# Design review: a nanobody against Receptor-like protein 12

A surface of asparagine- and serine-rich loops, broken by acidic groups and exposed aromatic rings, poses a chemical problem: a binder must cover the rings while compensating polar groups for the water it displaces. Here that surface belonged to Receptor-like protein 12 isoform X1 from Rhizophora mucronata, of which the sequence shown may be one domain.

Target sequence: MEVLDLYWNNFQNNILLSLGEITSLRSLNLSSNNFKGSFPVEELKALEHLETLDVSSNDFSDPPKVQDFKSWKNLIILNLEGNVFNNNILPFVSTLTSLKTLNLGWNNLGASVSAIGIVIL

Starting nanobody: DVQLVESGGGLVQAGGSLGLSCAASGTISDIYKMGWYRQAPGKQREMVATSRSDDIINYADSAKGRFTISRDNAKNTVYLQMNSLKPEDTAVYYCNYLLYNRGRFVGRYWGQGTQVTVSS

Predicted starting complex, target first:
Amino acid sequence: MEVLDLYWNNFQNNILLSLGEITSLRSLNLSSNNFKGSFPVEELKALEHLETLDVSSNDFSDPPKVQDFKSWKNLIILNLEGNVFNNNILPFVSTLTSLKTLNLGWNNLGASVSAIGIVIL
Amino acid sequence: DVQLVESGGGLVQAGGSLGLSCAASGTISDIYKMGWYRQAPGKQREMVATSRSDDIINYADSAKGRFTISRDNAKNTVYLQMNSLKPEDTAVYYCNYLLYNRGRFVGRYWGQGTQVTVSS
């Protein structure tokens, strides 16, 4: 399984560890669910082939607690739109060296949060 | 655009109750989720309760059993009844509205917040 689309469901954090076991995933869409708390690096770090991750329209608020994160070397697209992140997510995002597209729109960032959109890196 | 107005905040003694309401105005499309979030000083904004237009309701563990979310779709209004309040519930409470159109995220709108203070 390389593509998993779980868009518009009622999933909560308890499924994240199981999703991290599908190590062949290249594209994971978790948009519009009920995920909350810390961005799920610990749960999903084994997804080393991941190219696209969409966690938009959830209730994530905290950065992962991991420093010097070095997985996801193939991640090109990260969509964090419509969560509850503040500026403390930015150090984590800076560790994703392959990233080309980042969407941080509609979060709780410091400057006109709702207006911050797609950033091409 | 959507505009949100919260009301009902205030000062209450521990063990007391408050009712919050939030009215949404503007163009509201097909599918939406309304909810209550709170932020205490020095903490991250956290979800308290959400109500989706297809009747899916979720509560934070800290709210379950004490708080009740309800909605009036005709008025685009969401309510939060807070019972058995504790000093730990002290925060600014924000109404939030997630708008979808034909399966796509359109926007996430916040109210200005209403202060809830629970004294011991």
């Amino acid at each position: 399984m390389e593509v998993l689309d779980l868009y518009w469901n009622n999933f909560q954090n308890n499924i994240l560890l199981s999703l991290g076991e599908i190590t062949s995933l290249r594209s994971l869409n978790l948009s519009s669910n009920n995920f909350k708390g810390s961005f799920p690096v610990e749960e999903l770090k084994a997804l080393e082939h991941l190219e696209t991750l969409d966690v938009s329209s959830n209730d994530f608020s905290d950065p992962p607690k991991v420093q010097d994160f070095k997985s996801w070397k193939n991640l090109i697209i990260l969509n964090l739109e419509g969560n509850v992140f503040n500026n403390n997510i930015l150090p984590f995002v800076s560790t994703l060296t392959s990233l080309k597209t980042l969407n941080l729109g509609w979060n709780n960032l410091g400057a006109s949060v709702s207006a911050i959109g797609i950033v091409i890196l | 655009d959507v505009q949100l107005v919260e009301s009902g905040g205030g000062l209450v003694q521990a063990g007391g109750s408050l009712g919050l309401s939030c009215a949404a105005s503007g163009t509201i499309s097909d599918i939406y989720k309304m909810g209550w979030y709170r932020q205490a000083p020095g903490k991250q904004r956290e979800m308290v309760a959400t109500s989706r237009s297809d009747d899916i309701i979720n509560y934070a563990d800290s709210a379950k059993g004490r708080f009740t979310i309800s909605r009036d779709n005709a008025k685009n209004t969401v309510y939060l009844q807070m019972n058995s309040l504790k000093p730990e519930d002290t925060a600014v409470y924000y109404c939030n509205y997630l708008l979808y159109n034909r399966g796509r995220f359109v926007g996430r709108y916040w109210g200005q917040g209403t202060q809830v203070t629970v004294s011991s």

All structures and outcomes here were computed by a structure prediction model, not measured, and real binding may differ. Numbering runs sequentially along each chain. Each round was built on and compared with the working design, the best up to that point.

## CDR3 near target Trp106 and Asp59

Round 1, G107Y, was predicted to destabilize the complex greatly. Binder Gly107 had only grazed target Trp106, and with tyrosine the nanobody could not be placed reliably. The loop may need glycine's small size or backbone freedom here.

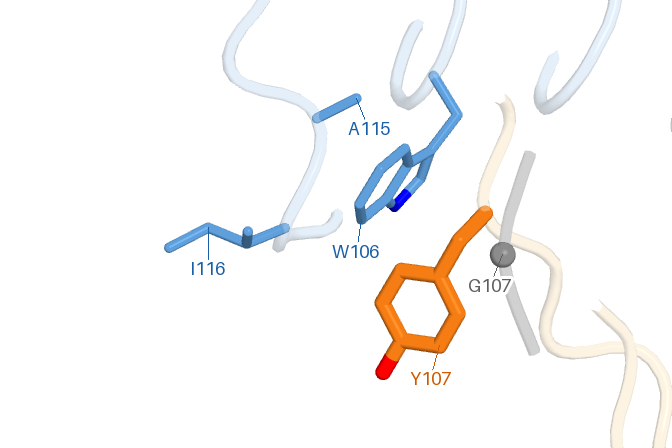
G107Y near target Trp106, Ala115 and Ile116, with the old side chain gray, the new one orange and target residues blue. The close-ups each come from a single predicted structure, whose polar contacts are dashed; a bond that most other predictions lack is treated as absent in the text.

In round 2, R108N was computed to be strongly unfavorable. Binder Arg108 had formed a salt bridge with target Asp59, hydrogen-bonded to the backbone of target Asn58 and Gly82, and rested against Trp106. The variant had no dependable binding mode, plausibly because asparagine lacks both the reach and the charge.

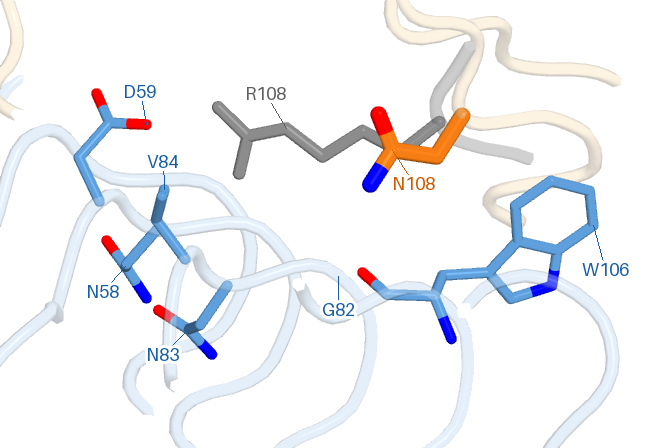
R108N laid onto the earlier pose, beside target Asn58, Asp59, Gly82 and Trp106.

## Around target Trp8, Asn10 and Asn34

The round 3 variant, I31T/N58D/Y100R, was predicted to bind worse. Binder Ile31 and Tyr100 had both touched target Trp8; Thr31 found no lasting partner, while Arg100 hydrogen-bonded to target Tyr7, Ser32 and Ser57. Binder position 58 traded hydrogen bonds with target Asn10 and Gln12 for a salt bridge to Lys36. The new polar contacts may not have repaid these losses, though no replacement was isolated.

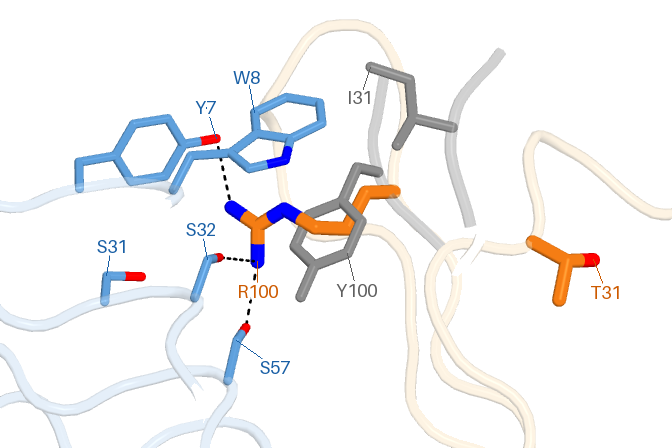
Y100R and I31T near target Tyr7, Trp8, Ser32 and Ser57.

I56N, in round 4, was predicted to stabilize the complex and entered the working design. Binder Ile56 had simply leaned on target Asn10, whereas asparagine kept that contact and hydrogen-bonded to Asn10 and Asn34. An amide both donates and accepts hydrogen bonds, which probably suited these neighbors. Binder Arg52 also gained bonds to target Asn10 and the Ser32 backbone, and binder Tyr37 reached target Val84.

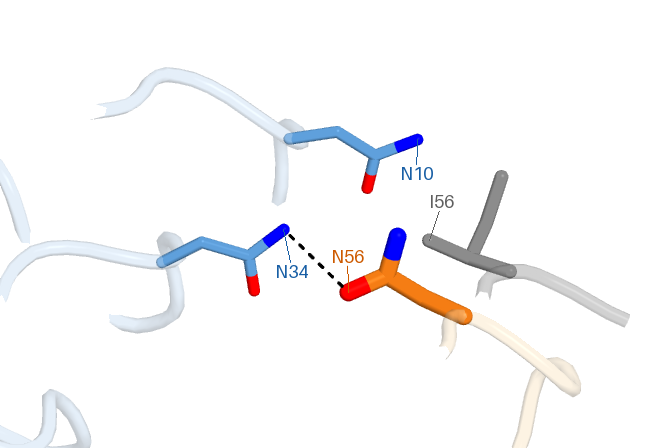
I56N beside target Asn10 and Asn34.

Round 5, N56I/I57T/N101S, was expected to hurt. Restoring isoleucine removed the hydrogen bonds to target Asn10 and Asn34, while binder positions 57 and 101 had no persistent contact before or after. Given round 4, the reversal was the likeliest cause.

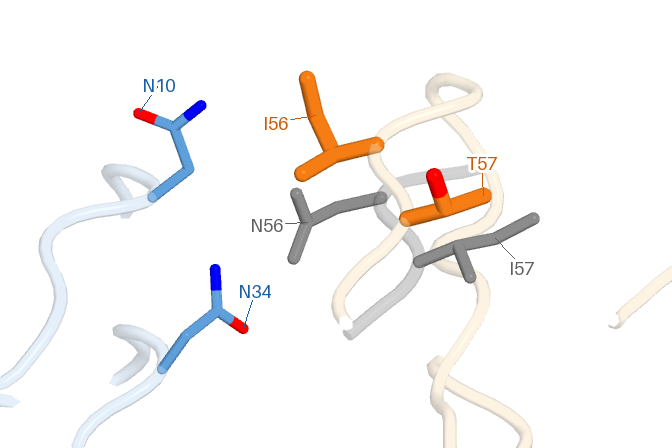
N56I and I57T with target Asn10 and Asn34.

For T50G/R52S/N56D, round 6 predicted much worse binding. Binder Arg52 had lain against target Trp8 and bonded to Asn10 and the backbone of Asn9 and Ser32, a span serine cannot cover. Binder position 56 also lost its amide donor, and position 50 its side chain. No reliable arrangement emerged, and the blame could not be divided.

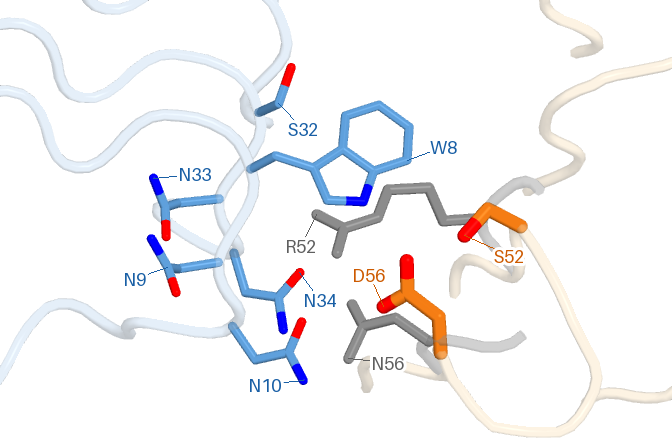
R52S and N56D laid onto the earlier pose, near target Trp8, Asn9, Asn10, Ser32 and Asn34.

## From target Ser57 and Asp59 to Trp106

Round 7 tested T50I, which was computed to be highly unfavorable. Binder Thr50 had just brushed target Asp59, yet its replacement left the binding mode uncertain. A larger, wholly nonpolar side chain may fit poorly beside that carboxylate.

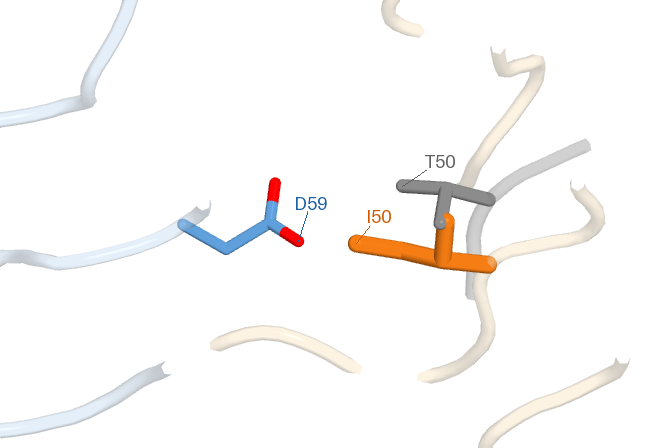
T50I beside target Asp59.

R108F, in round 8, was predicted to destabilize the complex severely. In this working design binder Arg108 contacted only target Trp106, but an aromatic substitute gave no credible placement. Together with round 2, this suggested that arginine's charge or reach mattered more than that contact implied.

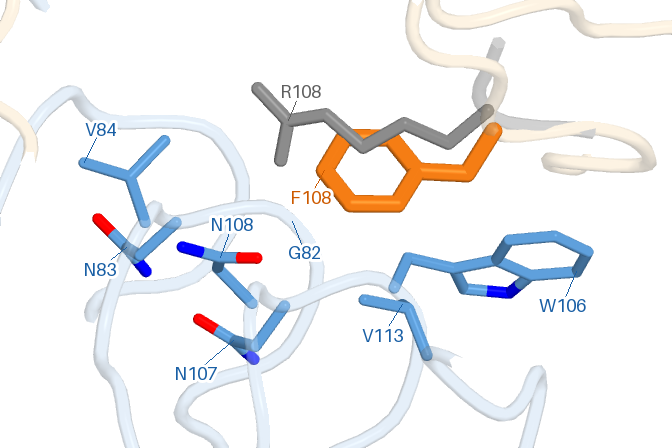
R108F near target Gly82, Val84 and Trp106.

In round 9, L98H was expected to hurt badly. Binder Leu98 had lacked a consistent partner; histidine touched and hydrogen-bonded to target Ser57, to which binder Tyr100 also bonded. Meanwhile binder Asn58 lost its bond to the target Asn34 backbone. Burying a polar ring may have been costly, but the contacts did not explain so large a decline.

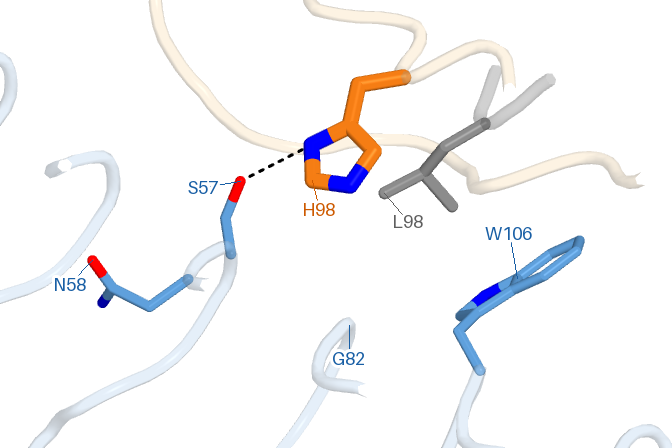
L98H near target Ser57, Asn58, Gly82 and Trp106.

Y32L/F105Y, the round 10 pair, was predicted to bind far worse. Binder Phe105 had nestled among target Ser57, Glu81, Gly82 and Trp106, whereas tyrosine only skimmed Trp106. Binder Leu32 and Leu98 gained contacts with target Trp8 and Ser57, respectively, but binder Asn58 again lost its bond to Asn34. The added hydroxyl may have displaced the ring, although Y32L could have contributed.

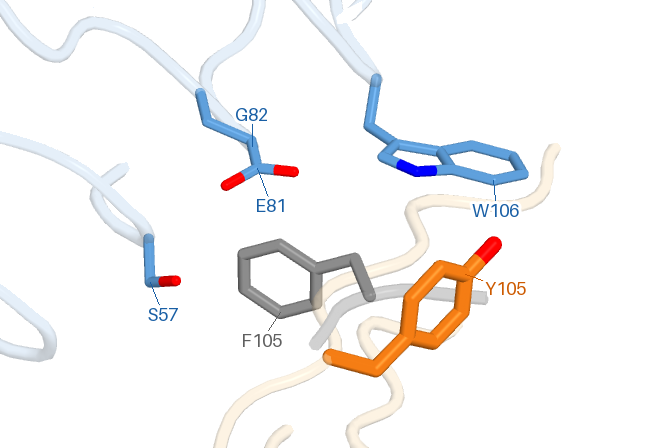
F105Y with target Ser57, Glu81, Gly82 and Trp106.

## The loops over target Trp8 and Ser32

Round 11, Y100R/Y109W, was computed to be favorable, and both replacements were carried forward. Neither binder tyrosine had a stable target contact at this stage. Arg100 added a hydrogen bond to target Ser32, while Trp109 remained unengaged. That bond may have helped, but Y100R had also appeared in the unfavorable round 3 and was never tested alone.

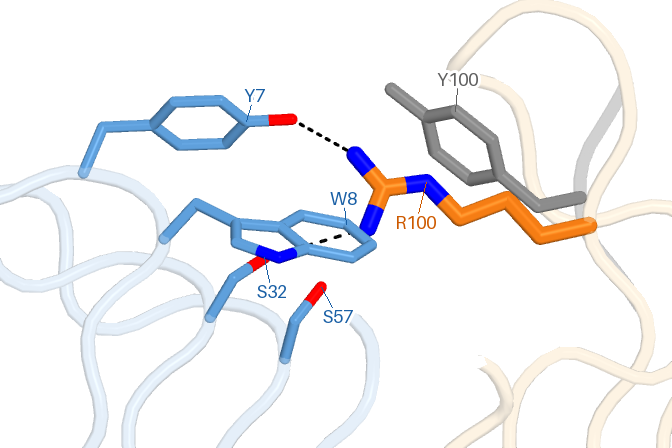
Y100R near target Tyr7, Trp8, Ser32 and Ser57.

With I31N/D55G/R100Y, round 12 was predicted to bind better and became the working design. Binder Asn31 touched target Trp8, which Ile31 had ceased to do, and the restored Tyr100 exchanged arginine's hydrogen bond for packing against Trp8 and Ser32. Binder Tyr32 lost its contacts in that area. Gly55, like the aspartate before it, had no regular partner but may have relaxed the CDR2 turn: binder Asp54 gained a bond to target Asn10, and the binder Tyr59 backbone one to target Lys36. Credit belonged to the combination.

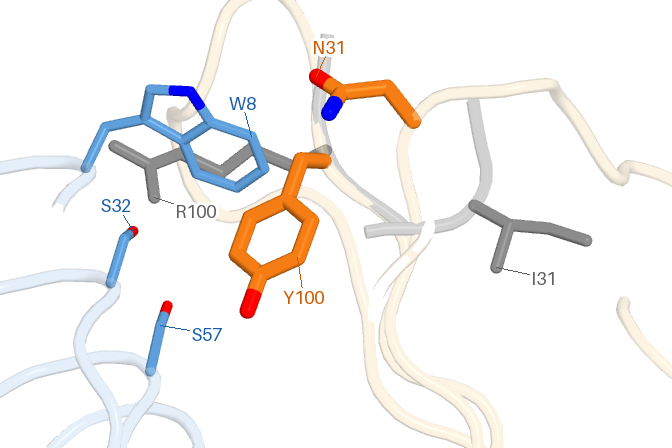
R100Y and I31N near target Trp8, Ser32 and Ser57, with the old binder laid onto the new pose.

Y59F/Y100D/G107Q, in round 13, was predicted to destabilize the complex substantially. Binder Phe59 kept the backbone bond to target Lys36, and Gln107 met target Trp106 more fully than glycine had. Binder Asp100 bonded to target Ser32 but gave up Trp8. Gains elsewhere, including a salt bridge from binder Asp61 to target Lys36, came with lost bonds from binder Asp54 and Gly103. Removing the ring at 100 or enlarging 107 could each have been responsible.

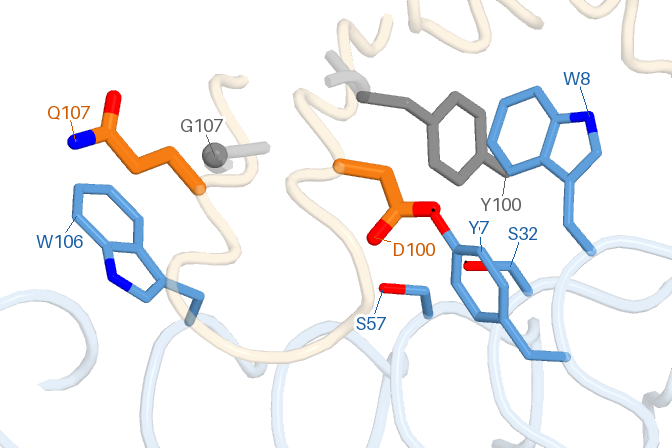
Y100D and G107Q with target Trp8, Ser32 and Trp106.

## Polar contacts from target Asp59 to Asn10

Round 14 introduced K33S/Y59T/W109L, computed to be very unfavorable. Binder Lys33 had formed a salt bridge with target Asp59, the binder Tyr59 backbone had bonded to target Lys36, and binder Trp109 had lain against target Trp106. The variant could not be positioned with confidence, so lost charge pairing and reduced aromatic surface remained only possible explanations.

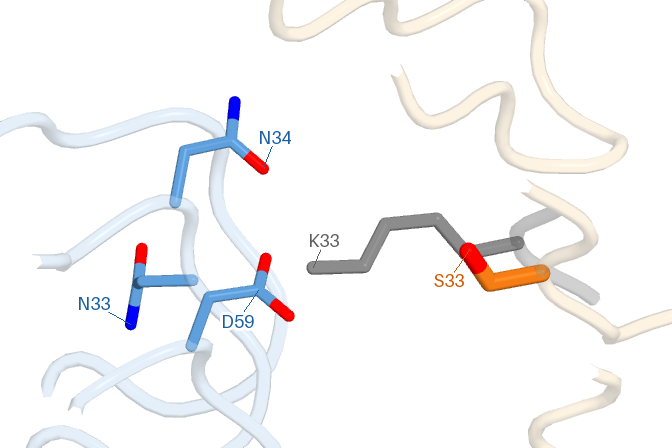
K33S near target Asn33, Asn34 and Asp59.

In round 15, N56E/R104L was expected to hurt. Binder Glu56 still touched target Asn10 but lacked asparagine's bond to Asn34, and binder Asp54 lost its bond to Asn10. Binder Leu104 preserved the contact with target Tyr7. Glutamate, longer and without a side-chain donor, seemed the likelier cause.

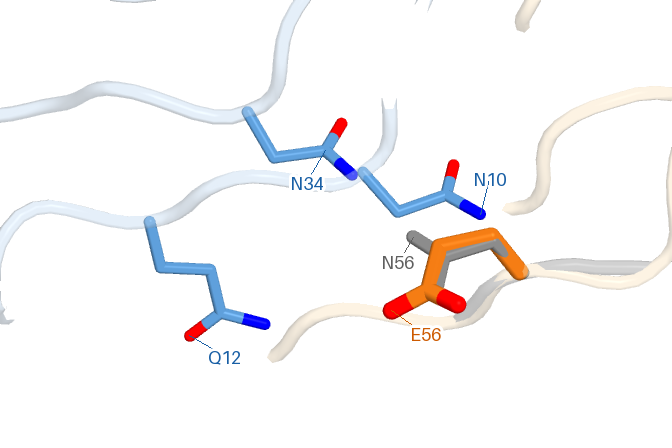
N56E beside target Asn10, Gln12 and Asn34.

For round 16, R52W/G107W/W109I, the prediction was much worse binding. Binder Trp52 bonded to target Asn34 in place of arginine's network across Trp8, Asn9, Asn10 and Ser32. Binder Trp107 and Ile109 both touched target Trp106, but bonds from binder Asp54 and Gly103 disappeared, and contact with target Tyr7 passed from binder Arg104 to Tyr100 and Arg102. The added bulk may have shifted both loops.

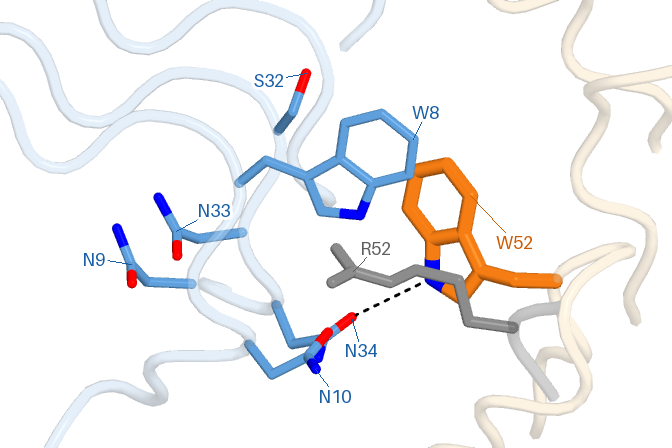
R52W near target Trp8, Asn10, Ser32 and Asn34.

## The whole interface

The best design came from round 12 and carried I31N/D55G/I56N/Y109W. It was predicted to bind far better than the start, with a confidently modelled interface.

Final sequence: DVQLVESGGGLVQAGGSLGLSCAASGTISDNYKMGWYRQAPGKQREMVATSRSDGNINYADSAKGRFTISRDNAKNTVYLQMNSLKPEDTAVYYCNYLLYNRGRFVGRWWGQGTQVTVSS

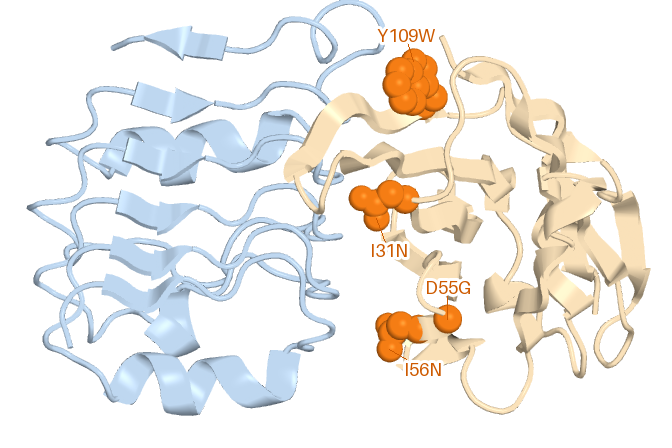
The final complex, with the target pale blue, the binder pale orange and side chains that differ from the start as orange spheres.

The predictions favored an amide at binder position 56 facing target Asn10 and Asn34, the only improvement traced to a single replacement, alongside the long, hydrogen-donating Arg52. They favored positive charge around target Asp59, supplied by binder Lys33 and Arg108. The target's rings were covered in the best design: Trp8 by binder Asn31, Arg52 and Tyr100, and Trp106 by binder Phe105 and Trp109. Most of these preferences rested on combined replacements. Framework contacts from binder Tyr37, Gln44, Arg45, Met47 and Trp110 also carried the interface but were never varied.

The predictions argued against bulk at binder Gly107, isoleucine at Thr50, histidine at Leu98 and neutral substitutes for Arg108. Less certainly, they disfavored acids at 56 or 100 and a hydroxyl on Phe105. New hydrogen bonds or salt bridges were no guarantee of predicted improvement when established contacts were lost.